# Antibody Fv mutations against a phage gp6-like head-tail connector protein

Target, phage gp6-like head-tail connector protein: MAYTEETVLGIVKARLNRLAFDTSLDDYLGKRIEAADAELARIGIKLIAGNVDDEVLLADYVVWRYQNRDKNTGMPEWLRRARRERWLKERVQNDT

Starting Fv, numbered sequentially along each chain: VH: QVQLVQSGAEVKKPGASVKVSCKASGYTFTPSSMHWVRQAPGQGLEWMGEIYLRRGKTNYNEKFNTRVTMTRDTSTSTVYMELSSLRSEDTAVYYCVLIEYDPSLKLYAYWGQGTTVTVSS VL: DIQLTQSPSFLSASVGDRVTITCSASTSDDPFEWYQQKPGKAPKLLIYTYNKLQSGVPSRFSGSGSGTEFTLTISSLQPEDFATYYCHQLLITTATFGQGTKLEIK

Folding the sequences together gives this model.
Amino acid sequence: MAYTEETVLGIVKARLNRLAFDTSLDDYLGKRIEAADAELARIGIKLIAGNVDDEVLLADYVVWRYQNRDKNTGMPEWLRRARRERWLKERVQNDT
Amino acid sequence: QVQLVQSGAEVKKPGASVKVSCKASGYTFTPSSMHWVRQAPGQGLEWMGEIYLRRGKTNYNEKFNTRVTMTRDTSTSTVYMELSSLRSEDTAVYYCVLIEYDPSLKLYAYWGQGTTVTVSS
Amino acid sequence: DIQLTQSPSFLSASVGDRVTITCSASTSDDPFEWYQQKPGKAPKLLIYTYNKLQSGVPSRFSGSGSGTEFTLTISSLQPEDFATYYCHQLLITTATFGQGTKLEIK
């Protein structure tokens, strides 16, 4: 996997005010994490497992998707910028 | 100030190859790539691919993947696009486009003047 | 598999009109650019990263949108604005243009 699932899930649950031992959404959030990782991979961003910034970005995606699951809303500006910054890092890596 | 100067117009027969050059001058800041974009008469813009200037890594549009080759010569700051097995539908103006971002995510796009390639029997 | 669909393909308008051109993407919230092209000339970048105005571009041009739908707006059309407009996305390994919108004088 391009991420550490336990770490990302932990960040997501913290952002959603869920205690670590509350596993009621773990399977669902795990699937959301997989979907977010696949979306980034589709556009060519290859996250680095164990990289804190990458795992925070992935968690932020999932939190946004979860909080807006009943709406067809676009990505907030701060998340679009964070993804674009990661996008630039990928392009830098491609030229090194 | 970045400037891109492309090689002159080409007339080719079907089945031949064409190699268009694009010479860059001026500063670059951050990772940059040279893109190639073509435009057939009366048609829209079509992205053909890109080549990273420092490493030479390429990404090609799948439509052209078997026929296009992009190279660069860092000593002369020149990028080349070669399109093989030419057909009449390859008749177009071919542009090089230098795209770069600075650390603040400001985008810079510099276009060459275009090179007309005509493929006719 | 990234696709951009512009609408309308042709637009006829008068000087002073407010003009809106839309671009629908097959992917959500990827960065958008808008280019202007006049006959016989290379395209010119107007808007980058969704809504950021390039240096030297008049403030009557603006970009907006989110999700899969983005717009270019010209608030008061000027004679020099009659051109073809393209939306564009640049991703890590690929890029694409919309099919273009030709803006003509009525």
């Amino acid at each position: 996997m391009a991420y550490t699932e336990e770490t990302v899930l932990g960040i997501v649950k913290a952002r959603l005010n869920r205690l670590a031992f509350d596993t009621s959404l773990d399977d669902y959030l795990g699937k959301r994490i997989e979907a977010a990782d696949a979306e980034l991979a589709r556009i060519g961003i290859k996250l680095i497992a164990g990289n804190v910034d990458d795992e925070v970005l992935l968690a932020d995606y999932v939190v946004w998707r979860y909080q807006n699951r009943d709406k067809n809303t676009g990505m907030p500006e701060w998340l679009r910028r964070a993804r674009r910054e990661r996008w630039l890092k990928e392009r830098v890596q491609n030229d090194t | 100030q970045v400037q891109l100067v492309q090689s002159g117009a080409e007339v080719k027969k079907p089945g031949a190859s064409v190699k268009v050059s694009c010479k860059a001058s001026g500063y670059t800041f951050t990772p940059s790539s040279m893109h190639w974009v073509r435009q057939a008469p009366g048609q829209g813009l079509e992205w053909m691919g890109e080549i990273y200037l420092r490493r030479g890594k390429t990404n090609y549009n799948e439509k052209f993947n078997t026929r296009v080759t992009m190279t660069r010569d860092t000593s002369t700051s020149t990028v080349y696009m070669e399109l093989s097995s030419l057909r009449s539908e390859d008749t177009a103006v071919y542009y090089c486009v230098l795209i770069e971002y600075d650390p603040s995510l400001k985008l810079y796009a510099y276009w060459g003047q275009g090179t007309t390639v005509t493929v006719s029997s | 598999d990234i696709q951009l669909t512009q609408s309308p393909s042709f637009l006829s308008a008068s000087v002073g009109d407010r003009v809106t051109i839309t671009c629908s993407a097959s992917t959500s919230d990827d960065p958008f650019e808008w280019y202007q092209q006049k006959p016989g000339k290379a395209p010119k970048l107007l808007i980058y990263t969704y809504n950021k105005l390039q240096s030297g571009v008049p403030s009557r041009f603006s970009g907006s949108g989110s999700g899969t739908e983005f717009t270019l707006t010209i608030s008061s059309l000027q004679p020099e604005d009659f051109a073809t407009y393209y939306c564009h996305q640049l991703l890590i390994t690929t890029a694409t243009f919309g099919q273009g919108t030709k803006l003509e004088i009525k």

All structures and outcomes here were predicted by a model, and none was checked by experiment.

1. Heavy R55K + heavy D102N was expected to be a much stronger binder than the starting design and became the incumbent. Lysine kept the arginine's positive charge, its backbone hydrogen bond to target D95 and its packing against target D95 and T96. Heavy D102 had made no steady contact, and the neutral asparagine only grazed target L88. Elsewhere, heavy S32 gained a backbone hydrogen bond to target D95, while heavy Y101 packed against target R91 and replaced heavy S33 in hydrogen bonding to it. That rearrangement may explain the gain, but neither mutation could be credited alone.

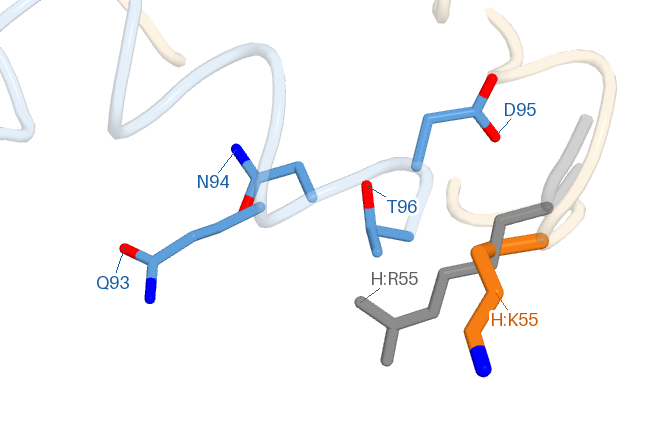
Heavy R55K beside target N94, D95 and T96, with the old side chain in gray, the new one in orange and target residues in blue. Here and below, any dashes link polar atoms that lie close in one sampled model; a bond that most other predictions lack is treated as absent in the text.

2. Predicted binding was greatly reduced by heavy K55H + heavy P103Y. In the incumbent, heavy K55 lay against target D95 and T96, and heavy P103 lightly touched target L88. The candidate could not be placed reliably on the target, leaving its contacts unknown. Losing the lysine's charge or the proline's restraint on CDR-H3 could have contributed.

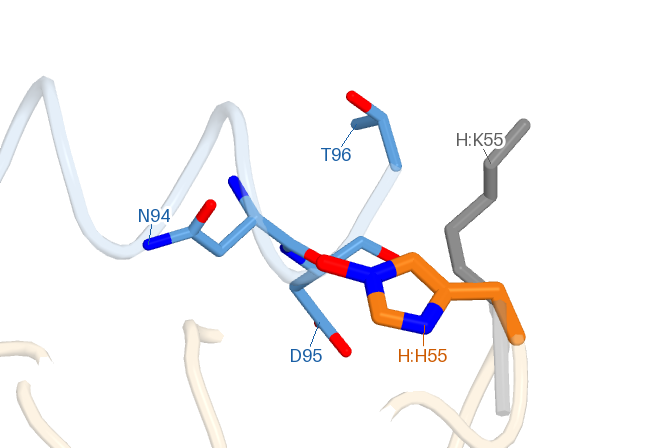
Heavy K55H with target N94, D95 and T96.

3. Light L91G was predicted to be harmful. In CDR-L3, glycine preserved the backbone hydrogen bond to target R91 but had no side chain to replace the leucine against target I43. Light D29 left target G74 and M75 for I43, and light P31 met target W87. Lost hydrophobic packing and a more flexible loop were plausible costs.

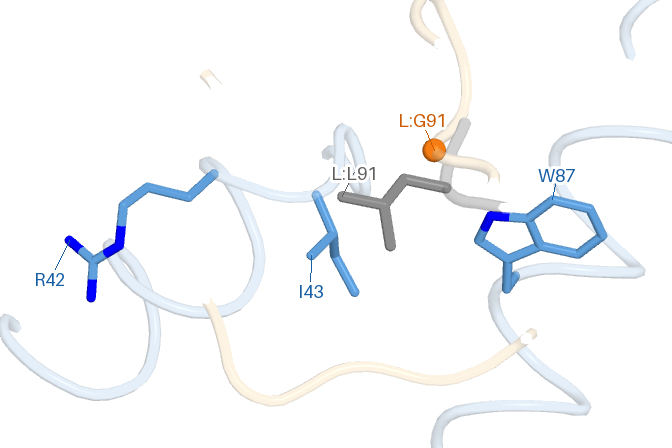
Light L91G near target R42, I43 and W87.

4. With heavy H35F + light T49Y, the candidate was expected to be a weaker binder. Heavy position 35 only brushed target R91 with either side chain. In CDR-L2, the tyrosine still rested against target R84 but lacked the threonine's hydrogen bond to it. Target R84 also lost its salt bridge with light E33 and its contact with light P31, and target R80 lost its bond to the light G65 backbone. The larger ring may have disturbed this polar network despite new CDR-L3 contacts, although the mutations were not separated.

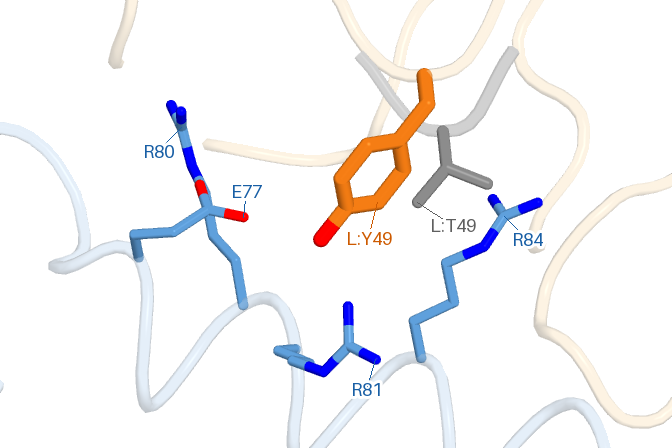
Light T49Y among target E77, R80, R81 and R84.

5. Light P31M improved predicted binding and was carried forward in the new incumbent. The proline in CDR-L1 had packed against target R84, whereas methionine reached both R84 and W87. A flexible, sulfur-containing side chain suits a tryptophan ring, which probably contributed. Light T27 and D29 also settled against target I43, and light D30 against target R80. Light D29 gave up target G74 and M75, suggesting that those contacts were dispensable.

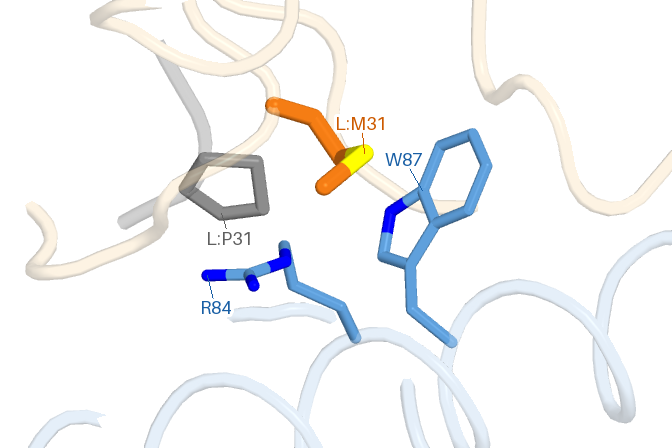
Light P31M with target R84 and W87.

6. Heavy L53P left predicted binding essentially unchanged, so the incumbent stayed. The CDR-H2 leucine had only skimmed target D95, and proline made no lasting contact. Heavy R54 and K55 lost their backbone hydrogen bonds to target D95, while heavy Y101 gained packing against target L88. Either those bonds mattered little or the new packing offset them.

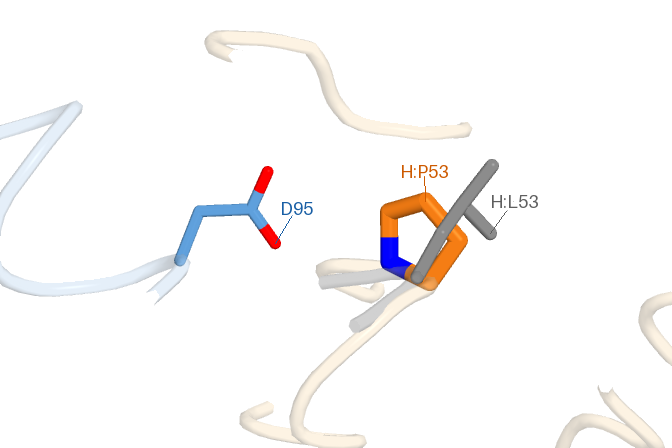
Heavy L53P and target D95.

7. A weaker binder was expected from heavy E50I. The CDR-H2 glutamate had formed a salt bridge with target R91, which isoleucine hardly reached. Heavy Y101 also lost its hold on that arginine, and new hydrogen bonds to it from heavy S33 and the heavy I99 backbone apparently did not compensate. The result suggested that a negative charge here was a better partner for the arginine than a hydrocarbon side chain.

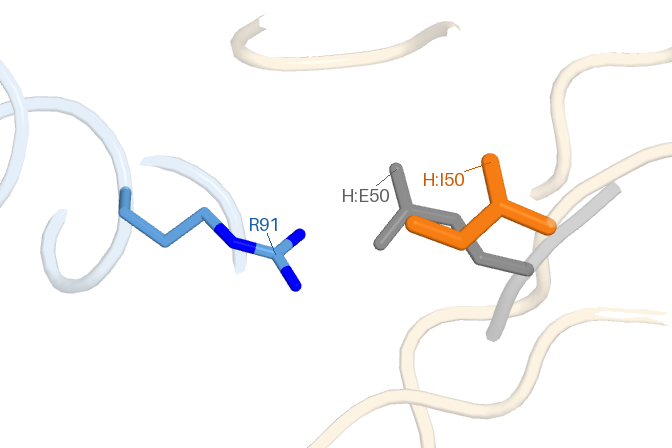
Heavy E50I beside target R91.

8. Heavy Y52D + light D30P was predicted to be very harmful. Heavy Y52 had hydrogen bonded to target R91 and N94 and packed against both, as well as D95. Light D30 had formed salt bridges with target R80, R83 and R84, a positively charged patch on one helix. The model found no dependable arrangement for the new complex. Removing either the aromatic ring or the well-placed carboxylate could have been responsible.

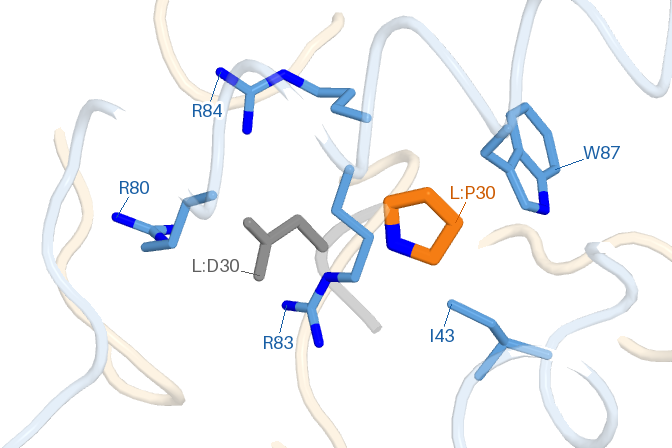
Light D30P with target R80, R83, R84 and W87.

9. Light D29N was predicted to be harmless but offered no gain and was not kept. Aspartate and asparagine, which are similar in shape, both lay against target I43, although neighboring light D30 lost its packing with target R80. Light D29 made no salt bridge in the incumbent, which may be why its charge could be spared.

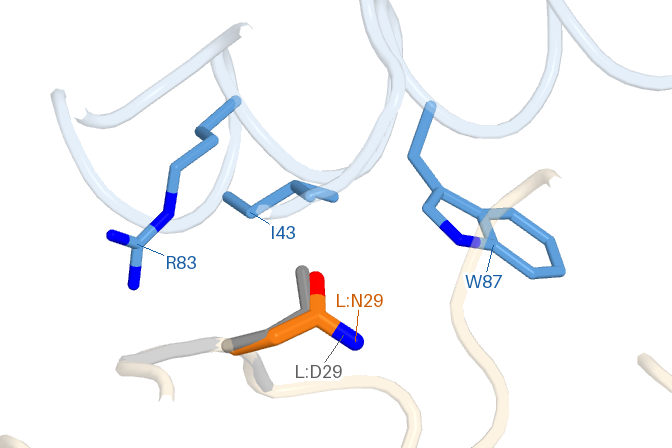
Light D29N near target I43, R83 and W87.

10. Predicted binding was about the same with heavy S32G, and the incumbent was retained. This CDR-H1 position hydrogen bonded to target D95 through its backbone, and glycine did so too. The serine side chain therefore seemed to add little.

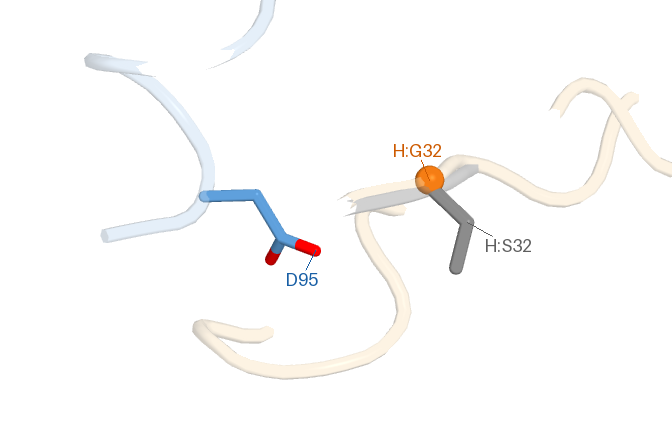
Heavy S32G and target D95.

11. Heavy Y101F + heavy L107I was expected to be neither a stronger nor a weaker binder and was set aside. In CDR-H3, phenylalanine kept the ring against target W87 and R91 but, lacking a hydroxyl, lost the hydrogen bond to R91. Isoleucine met target W87 as leucine had. Preserving the packing appeared to be sufficient for this conservative pair.

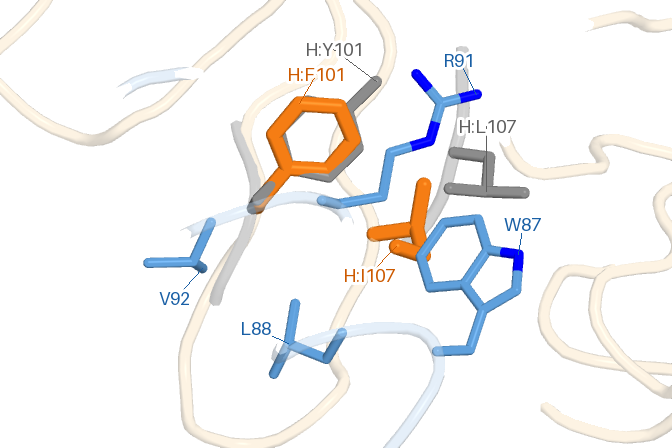
Heavy Y101F + heavy L107I with target W87, L88, R91 and V92.

12. Heavy S32K had no appreciable effect on predicted binding and was not adopted. The backbone hydrogen bond to target D95 gave way to a glancing contact, and the lysine formed no salt bridge despite its complementary charge. Heavy S33 gained a hydrogen bond to target R91, which may have balanced the loss.

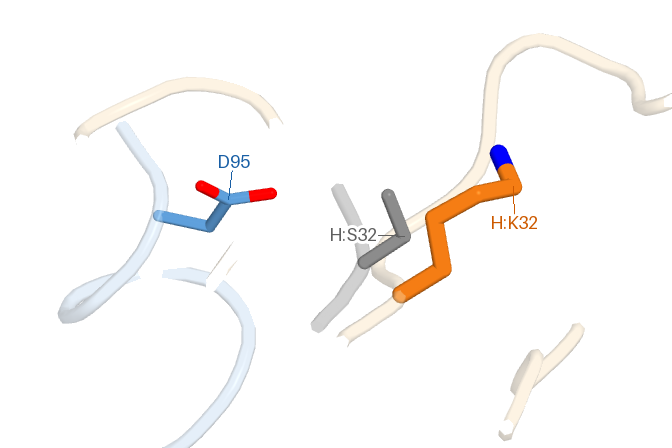
Heavy S32K near target D95.

13. Light L91I sharply reduced predicted binding. Isoleucine still packed against target I43 and added W87, but its backbone hydrogen bond moved from target R91 to W87. The light chain gained other contacts, including a salt bridge from light D29 to target R83. However, target R91 lost its salt bridge with heavy E50 and its hydrogen bond with heavy Y101, and heavy L105 came off target L88. Isoleucine branches closer to the backbone than leucine, and that shape may have shifted the Fv at the heavy chain's expense.

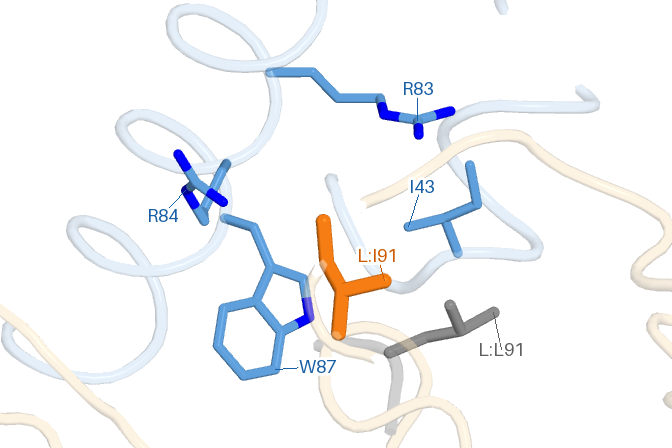
Light L91I with target I43, R83, R84 and W87, the old binder overlaid on the new pose.

14. Heavy P31Y was predicted to be neutral, leaving the incumbent in place. The larger CDR-H1 side chain kept the proline's contact with target V92 and extended to target L88. Heavy Y101 also reached that leucine, and heavy S33 bonded to target R91. In exchange, hydrogen bonds were lost from heavy S32 to target D95 and from heavy Y101 and light L91 to target R91. The gains and losses seemed to cancel.

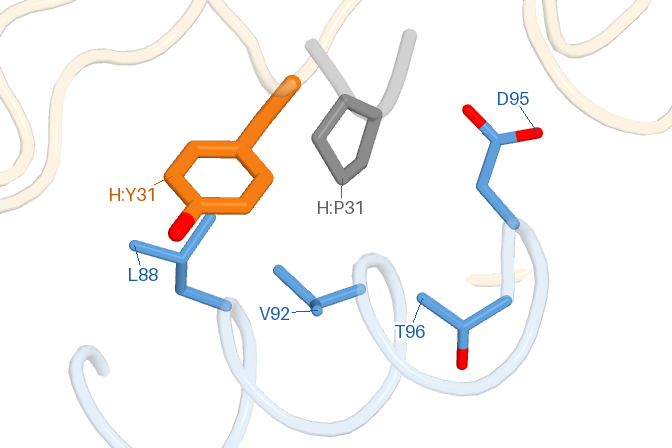
Heavy P31Y among target L88, V92, D95 and T96.

15. Heavy P31Y + heavy S33D was expected to be a far weaker binder. The tyrosine packed against target V92, and the aspartate made a salt bridge with target R91, which serine had scarcely touched. Heavy S32 lost its bond to target D95, and light T27 left target R42. Because heavy P31Y alone had been neutral, the drop pointed to heavy S33D, at least in this combination. The contacts did not explain its size, though placing another acid by the arginine already paired with heavy E50 may have been unfavorable.

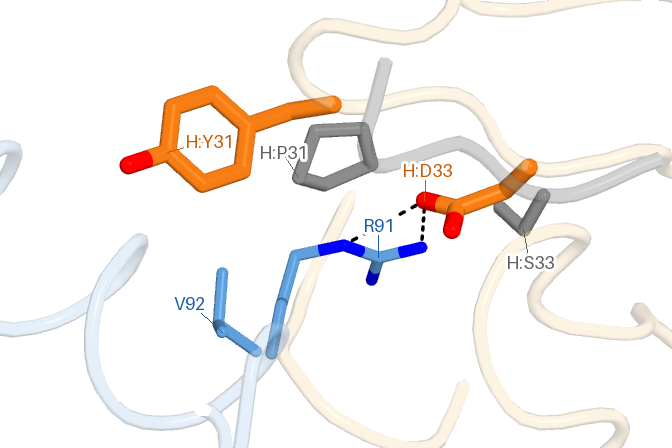
Heavy P31Y + heavy S33D with target R91 and V92, the old binder overlaid on the new pose.

16. For heavy K55Y + heavy L105R, predicted binding was severely reduced. Heavy K55 had contacted target D95 and T96, while heavy L105 had nestled against target R84, W87 and L88. No trustworthy pose emerged for the candidate. Arginine would plausibly fit poorly on a hydrophobic patch bordered by another arginine, but removing the positive charge near the target's acidic end could also have mattered.

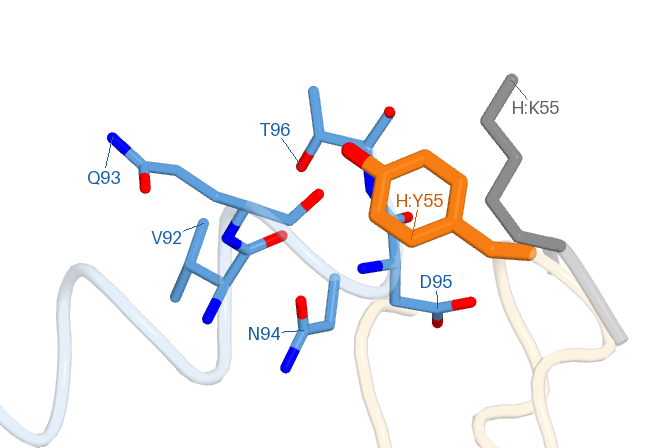
Heavy K55Y near target N94, D95 and T96, the candidate superimposed on the earlier design's pose.

17. Heavy Y52L + light Y50K was predicted to be highly harmful. Heavy Y52 had lain along target R91, N94 and D95, and light Y50 had hydrogen bonded to target E77 while packing against target R80. The new complex was too uncertain to interpret. Leucine cannot make tyrosine's side-chain hydrogen bonds, and lysine might have been repelled by target R80, but the share of each mutation remained unknown.

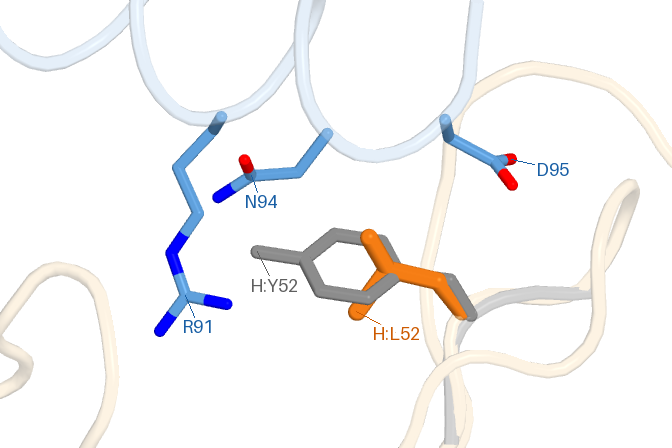
Heavy Y52L with target R91, N94 and D95, the candidate superimposed on the earlier design's pose.

The best design overall was candidate 5, carrying heavy R55K + heavy D102N + light P31M. Its interface was modelled with confidence, and it was expected to be a much stronger binder than the starting Fv.

Final Fv: VH: QVQLVQSGAEVKKPGASVKVSCKASGYTFTPSSMHWVRQAPGQGLEWMGEIYLRKGKTNYNEKFNTRVTMTRDTSTSTVYMELSSLRSEDTAVYYCVLIEYNPSLKLYAYWGQGTTVTVSS VL: DIQLTQSPSFLSASVGDRVTITCSASTSDDMFEWYQQKPGKAPKLLIYTYNKLQSGVPSRFSGSGSGTEFTLTISSLQPEDFATYYCHQLLITTATFGQGTKLEIK

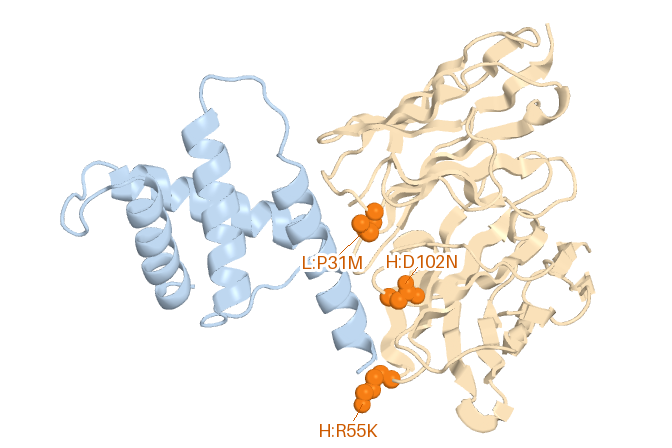
The final complex, with the target in pale blue, the binder in pale orange and the side chains changed from the start as orange spheres.

The predictions favored a binder that gripped the target from R80 to its C-terminus, with CDR-L3 also covering target I43. Acidic side chains suited specific sites: heavy E50 opposite target R91, and light D30 opposite target R80, R83 and R84, although the latter was only changed in a pair. Around target W87 and L88, the preferred surface was hydrophobic, with methionine at light 31, an aromatic ring at heavy 101 and aliphatic residues at heavy 105, heavy 107, light 90 and light 92. At light 91, leucine was favored over both glycine and isoleucine.

Near the target's C-terminus, the best models had tyrosine at heavy 52 and lysine at heavy 55, together with a neutral asparagine at heavy 102 in CDR-H3. Those preferences all rested on paired mutations. Heavy 31, 32 and 53 and light 29 tolerated the single substitutions tried, without predicted benefit. The predictions argued against removing the heavy E50 charge or adding an acid at heavy 33, and more tentatively against a bulky ring at light 49 or a positive charge at heavy 105. They favored added packing that preserved the network around target R84 and R91, whereas a new salt bridge was no guarantee of better predicted binding.